The target is a DUF985 domain-containing protein: MGERPELAAVLDMQPHPEGGWYRETWRSPVEFTPSGYGDTRAAATSIHFLLLPGERSAPHTVRSDELWFWHRGGPLLLNIDGEEIVLGPDVEHGQLLQAVVPGGVSQAARPAGDEYVLVSCIVSPGFDFADFRLD

The starting binder is a nanobody (VHH): QVQLQESGGGLVQAGGSLRLSCAASGSISSFALIGWYRQAPGKQRELVAAITSSGKTEYANSVKGRFTISRDNAANTVYLQMNSLKPEDTAVYYCNVVTYDRETGFDFYWGQGTQVTVSS

Predicted complex (target, then binder):
């Protein structure tokens, strides 16, 4: 492996199984057993997620709903089951500040241009690796 | 490029143990992340455990306390020690490697899989 990029190191992030760099920022202390999950989950979890120019979040699926919240950098292309939307700051020209990926739906993402993109992702019911797969 | 070979699967009684191995071509100390996935009949493939180049580990809640991922950099091998096995652990287990290069980004590699069958 090459060295961790400086921005990921400054933000204390590590590689995600889907690609990109992440750090869990919160995990709800409230737990329950959602219908159909077979065991407990936190009510919700959140991460910061970073994509540098030329990186991507590979196609993947999470059982739970996942919300993406744009924070800074350039615009992000988010593919939801073949439909592409743009997250970013230019709300006057159709960019969105957030979006929902329904549970079970394939998703992928990449920076639209030459800038990094920093987002938060919230998963509810909370993230568990048993709910995650690369497509 | 990277080639992965799983071994160590088999048939085992509930409550038993197995140790899976994933041998890699190339140094595993240079990989960004190594993971074990499993796919049960009729189900989607899911992540079970992962280990970073720095040794940080993550586990699915369903296997915490029962499974341990580890690596031996000298042998270029990653292990999944599976204890207290349950019939629900029956699946094909796959090794996955995520590599990172500053210029080309992330790449993903899979093994062929090894069958684990836990009888009740």
């Amino acid at each position: 492996m090459g060295e961790r990029p400086e921005l990921a190191a400054v933000l204390d992030m590590q590689p995600h199984p889907e690609g990109g760099w992440y750090r869990e920022t919160w995990r709800s202390p409230v737990e329950f057993t959602p219908s159909g999950y077979g065991d407990t989950r936190a009510a919700a979890t959140s991460i910061h997620f970073l994509l540098l120019p030329g990186e991507r979040s590979a196609p993947h699926t999470v059982r739970s709903d996942e919300l993406w919240f744009w924070h800074r950098g350039g615009p992000l292309l988010l593919n939801i089951d073949g439909e592409e939307i743009v997250l970013g700051p230019d709300v006057e020209h159709g960019q969105l500040l957030q979006a929902v990926v329904p549970g079970g739906v394939s998703q992928a993402a990449r920076p639209a241009g030459d800038e990094y993109v920093l987002v938060s992702c919230i998963v509810s019911p909370g993230f568990d690796f048993a709910d995650f797969r690369l497509d | 490029q990277v080639q992965l070979q799983e071994s160590g699967g088999g048939l085992v009684q509930a409550g038993g143990s197995l140790r899976l191995s994933c041998a890699a071509s190339g140094s595993i100390s240079s990989f960004a992340l190594i993971g074990w996935y499993r796919q049960a009949p009729g189900k989607q493939r899911e992540l079970v455990a992962a280990i970073t180049s720095s040794g940080k580990t993550e586990y699915a809640n369903s296997v915490k306390g029962r499974f341990t991922i580890s690596r031996d950099n000298a042998a270029n091998t990653v292990y999944l020690q599976m204890n207290s096995l349950k019939p629900e652990d029956t699946a094909v287990y796959y090794c996955n490697v995520v590599t990172y290069d500053r210029e080309t980004g992330f790449d993903f590699y899979w093994g062929q899989g090894t069958q684990v069958t836990v009888s009740s």

The nanobody's CDR1 and CDR3 lie against the target's N-terminal loop and its Q14–W21 stretch, with CDR3 also reaching target E55 and A58. CDR2 and the framework meet the target's C-terminal segment, D128–L134. Numbering is sequential along each chain, and residues are the binder's unless marked as the target's. All structures here are modeled, so read every effect on binding as a prediction. Each mutant is compared with the template, the best design up to that point.

The first mutant is Y59H+N96P+F106Y+F108N. Y59 and N96 only graze the target, while F106 lies against target G19, G20, W21 and E55, and F108 against target E18 and A58. Computed against the starting design, the set is strongly negative for binding. No reliable pose emerges. Both CDR3 phenylalanines become more polar, but a proline that could distort the base of the loop is also a suspect.

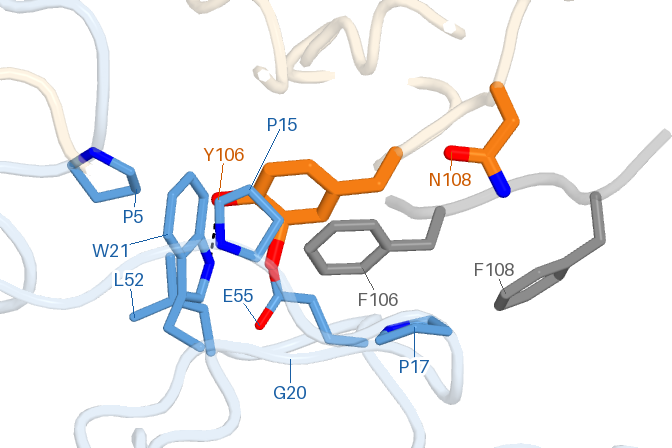
F106Y and F108N near target P15, P17, G20, W21 and E55, with old side chains gray, new ones orange and target residues blue. Here and below, any dashes link polar atoms that lie close in one sampled model; a bond that most other predictions lack is treated as absent in the text.

In S30M+L33F+T99S, S30 starts with a backbone hydrogen bond to target M1, L33 rests on target P17, and T99 has no lasting contact. The result is predicted to be a much tighter binder and becomes the template. M30 reaches target E3, R4, P15 and W21, and F33 bridges target P17 and F129, while S99 stays out of contact. S53 gains a hydrogen bond to target Q14, though L47 loses its contacts with target P17 and F132. The larger nonpolar side chains probably bury more surface, but their shares cannot be separated.

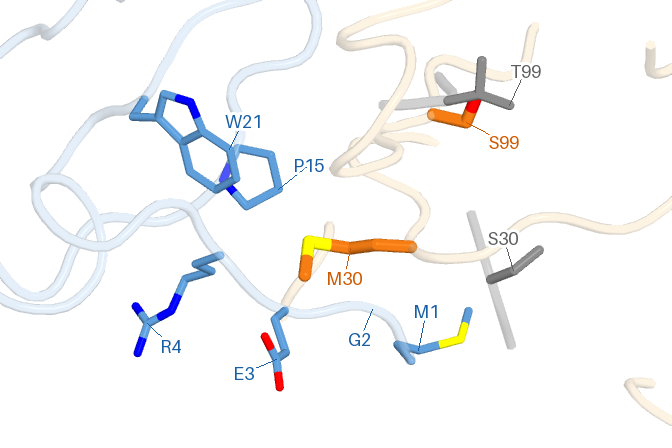
S30M and T99S, with target M1–R4, P15 and W21.

F31Y+F33W+F106S changes a residue that skims target P15, the ring on target P17 and F129, and F106, which now also touches target P15. Its predicted affinity trails the template's by a wide margin. The model cannot place it with confidence. Glycines leave room for a flat ring to lie against the backbone, and serine would leave that part of the target uncovered.

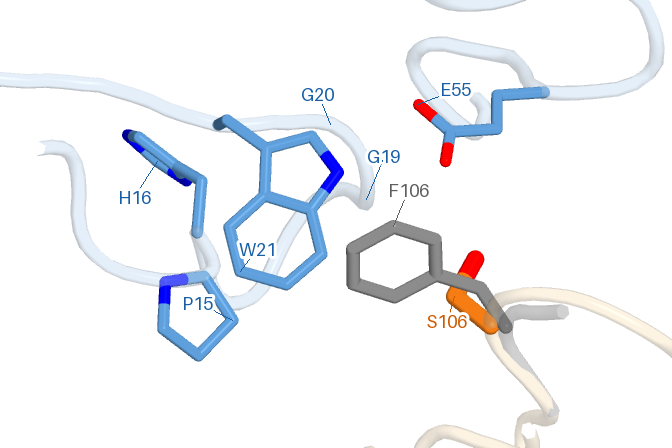
F106S laid onto the template's pose, with target P15, G19, G20, W21 and E55.

S53Y+F106L+F108L replaces the serine at target Q14 and P15, along with the rings on the target's glycine patch (G19–W21) and on target E18 and A58. The predicted interface is far worse than the template's. Y53 touches target M1, Q14 and P15, but L106 reaches only target E18 and L108 has no stable contact. Hydrophobicity alone seems insufficient, since branched leucines do not reproduce the packing of the rings.

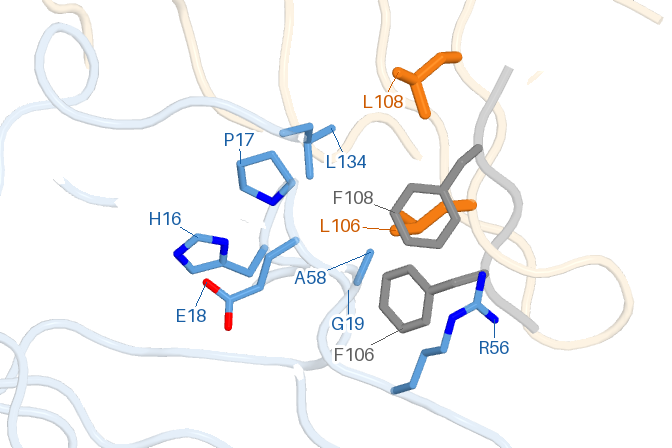
F106L and F108L, with target H16–G19, A58 and L134.

In S53D+S54F+Y100I, S53 hydrogen-bonds to target Q14, S54 brushes the same residue, and Y100 sits on target P5 and W21. As modeled, the combination severely impairs binding. D53 loses the hydrogen bond, F54 finds target R4 and P15, and I100 trades target P5 for P15. The added phenylalanine apparently does not make up for these losses.

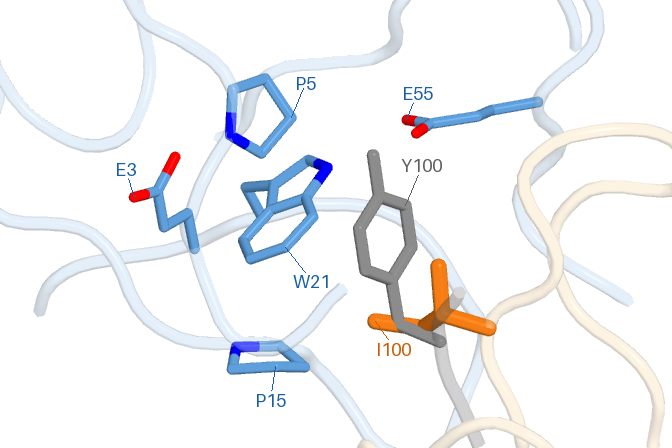
Y100I, with target P5, P15, W21 and E55.

F31R+T52S+R102S+F106L alters marginal contacts with target P15 (F31) and E3 (R102), T52 on target F129, and F106 on the glycine patch. The computed effect on binding is strongly negative. There is no dependable pose to inspect, though losing the ring at 106 is again a plausible cause.

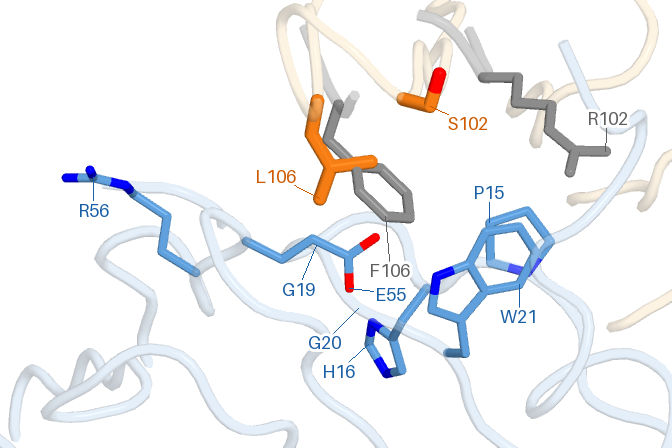
F106L and R102S, with target P15, G19, G20, W21 and E55.

With S29N+T52I+E58F, S29 has no steady partner, and both T52 and E58 lean on target F129. This mutant is predicted to bind more tightly and becomes the template. I52 keeps target F129, F58 covers target D128 and F129, and N29 makes no steady contact. R45 gains a hydrogen bond to the backbone of target L134, which F108 now also touches. Nonpolar neighbors probably suit the target's phenyl ring, and removing an acid near target D128 may help too.

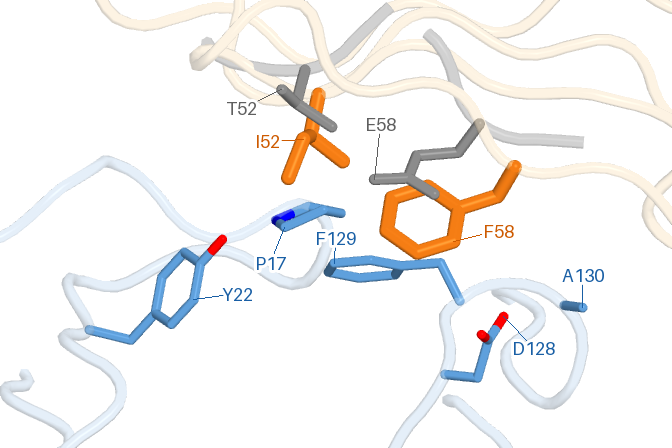
E58F and T52I, with target P17, Y22 and D128–A130.

S53Y+F58E+Y59F+R102Y reverts position 58, giving up the ring on target D128 and F129. S53 touches target P15, Y59 grazes target A130, and R102 hydrogen-bonds to the backbone of target R4. The predicted affinity exceeds the template's, so all four mutations are carried forward. Y102 lies along target E3, R4 and P5, and Y53 covers target Q14 and P15, while F59 remains peripheral. The tyrosines likely outweigh any repulsion between E58 and target D128. Y53 also appeared in a much weaker prediction, which points to the two leucines as the problem there.

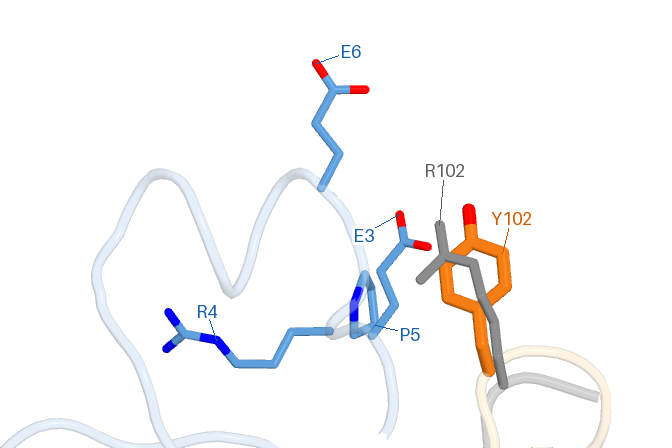
R102Y, with target E3–E6.

N29S+M30S+Y53S+F108H restores three serines. N29 is at the edge of target M1 and G2, M30 spans target G2–R4, P15 and W21, Y53 covers target Q14 and P15, and F108 touches target E18, A58 and L134. The predicted interface is much poorer than the template's. No convincing pose is found. The serines presumably strip packing from around target P15, while histidine puts a polar ring beside target A58 and L134.

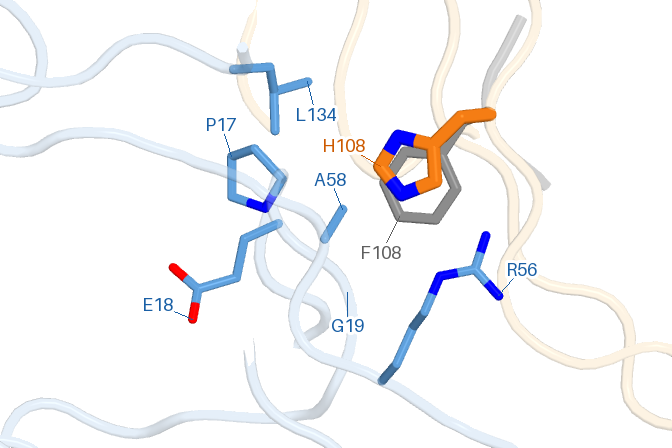
F108H, with target E18, A58 and L134.

N96W+Y100N+F106W+F108N takes a residue at the fringe of target L134 together with the CDR3 rings on target P5 and W21, on the glycine patch, and on target E18, A58 and L134. In the model it greatly impairs binding. The pose is unresolved. The asparagines remove two aromatic surfaces, so this says little about tryptophan at 106 by itself.

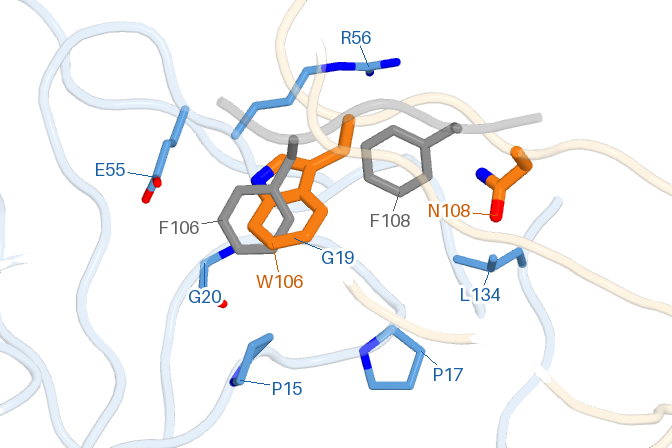
F106W and F108N, with target P15, G19, G20, E55 and L134.

M30Y+F33Y+Y102K+F106L changes M30 and Y102 on the target's N-terminal loop, F33 on target P17, and F106 on the glycine patch. Computed binding falls sharply. No trustworthy pose remains, and with four packing residues changed at once, none can be singled out.

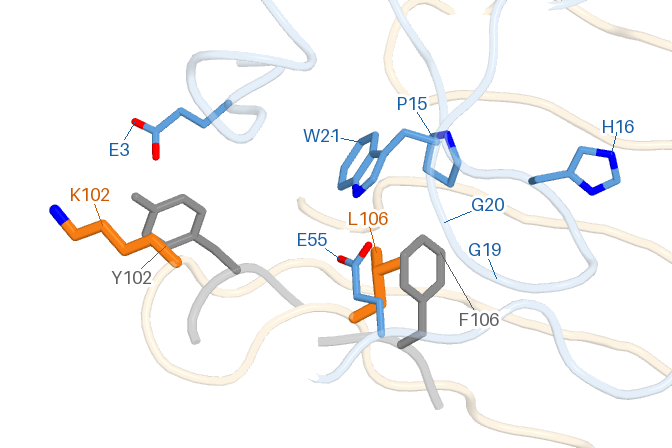
F106L and Y102K, with target E3, P15, G19, G20, W21 and E55.

In N29D+Y102V+F106I, N29 is marginal, Y102 covers target E3–P5, and F106 covers the glycine patch. The mutant is expected to be a far looser binder than the template. It has no settled pose. Short, β-branched side chains probably cannot cover the broad surfaces that the two rings do.

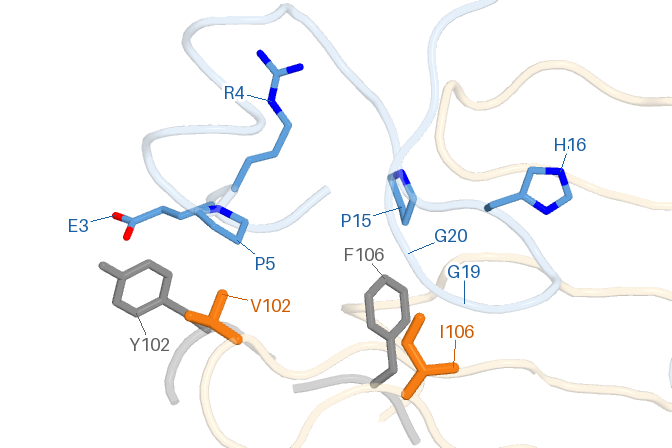
F106I and Y102V, with target E3–P5, P15, G19 and G20.

S54Q+E58M+F108W replaces a serine grazing target Q14, the acid beside target D128 and F129, and the ring on target E18, A58 and L134. Its predicted affinity falls far short of the template's. Locally it looks reasonable: Q54 stays marginal, M58 keeps target F129, and W108 adds target G19, R56 and a hydrogen bond to the backbone of target P17. However, M30 loses target G2, R4 and P15, so the larger ring may be shifting the binder at the expense of CDR1.

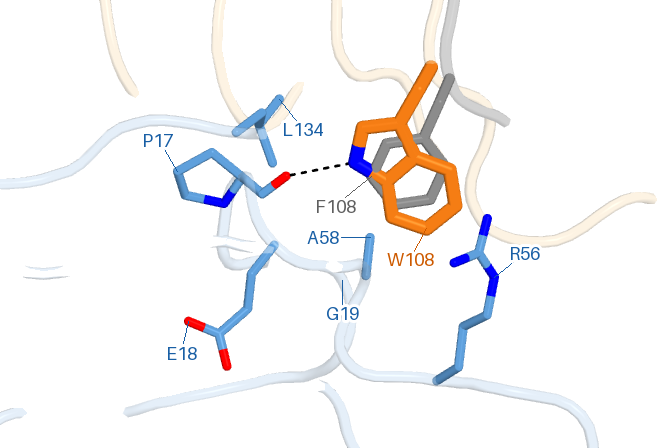
F108W, with target P17–G19, R56, A58 and L134.

I52S+F106Y+F108E changes the contact with target F129 and both CDR3 phenylalanines, on the glycine patch and beside target E18. The predicted interface is far worse than the template's. The model offers no firm pose. Glutamate would face a like charge at target E18, and serine would cover less of target F129, so the hydroxyl at 106 need not be the cause.

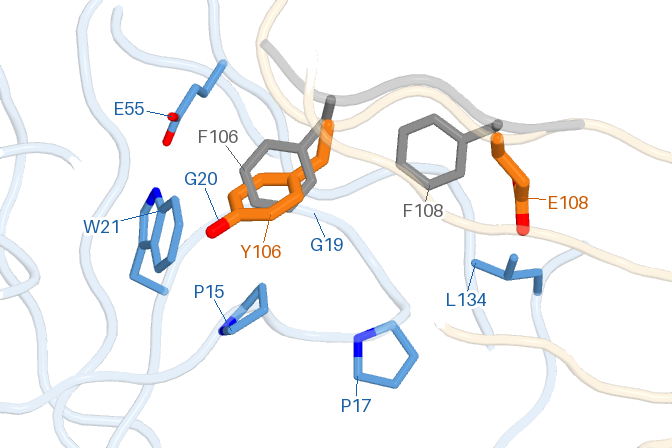
F106Y and F108E laid onto the template's pose, with target G19–W21, E55 and L134.

In N29V+F33W+Y100M, N29 skims target M1 and G2, F33 rests on target P17, and Y100 on target P5 and W21. The modeled effect is a large loss of binding. V29 has no steady contact, and W33 touches target P17 and F129. M100 trades target P5 for P15, as isoleucine did, while M30 loses target G2, R4 and P15. The two methionines may compete for the same space.

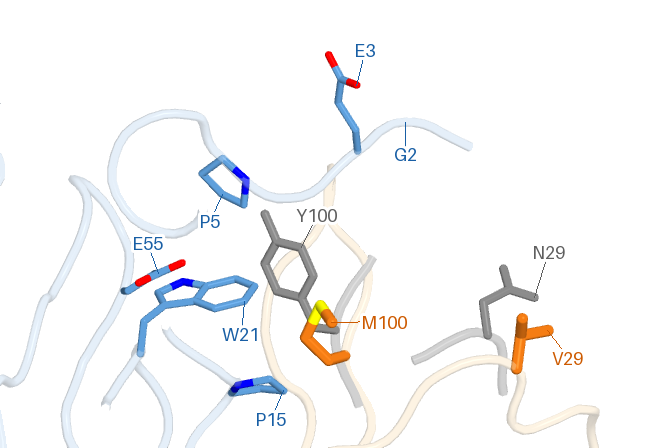
Y100M and N29V, with target G2, E3, P5, P15 and W21.

The best design is the last template, S29N+S30M+L33F+T52I+S53Y+Y59F+T99S+R102Y relative to the start. It is predicted to bind far better than the starting nanobody, with a confidently modeled interface.

Final sequence: QVQLQESGGGLVQAGGSLRLSCAASGSINMFAFIGWYRQAPGKQRELVAAIIYSGKTEFANSVKGRFTISRDNAANTVYLQMNSLKPEDTAVYYCNVVSYDYETGFDFYWGQGTQVTVSS

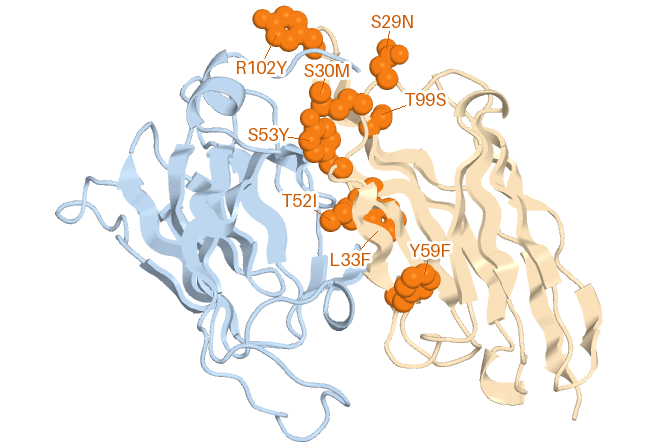
The final complex, with the target pale blue, the binder pale orange and the side chains that differ from the start as orange spheres.

The predictions favor broad, mostly aromatic packing on this target, though no mutation was tested alone. They favor phenylalanine at 106 on target G19–W21 and at 108 between target E18, A58 and L134, and tyrosine at 100 on target P5 and W21. Around that core, they favor a long, flexible nonpolar chain at 30 reaching target P15 and W21, phenylalanine at 33 on target P17, isoleucine at 52 on target F129, and tyrosines at 53 and 102 on target Q14–P15 and E3–P5. The framework supplies polar contacts, from Q44 to target R133, R45 to the backbone of target L134 and D135, and K64 to target D39. Position 58 tolerates an acid or a ring.

The models argue against aliphatic, polar or bulkier replacements for the rings at 100, 106 and 108, since every mutant that changes one is predicted to bind far worse. They also disfavor changes that pull M30 off the target, even when new contacts form elsewhere.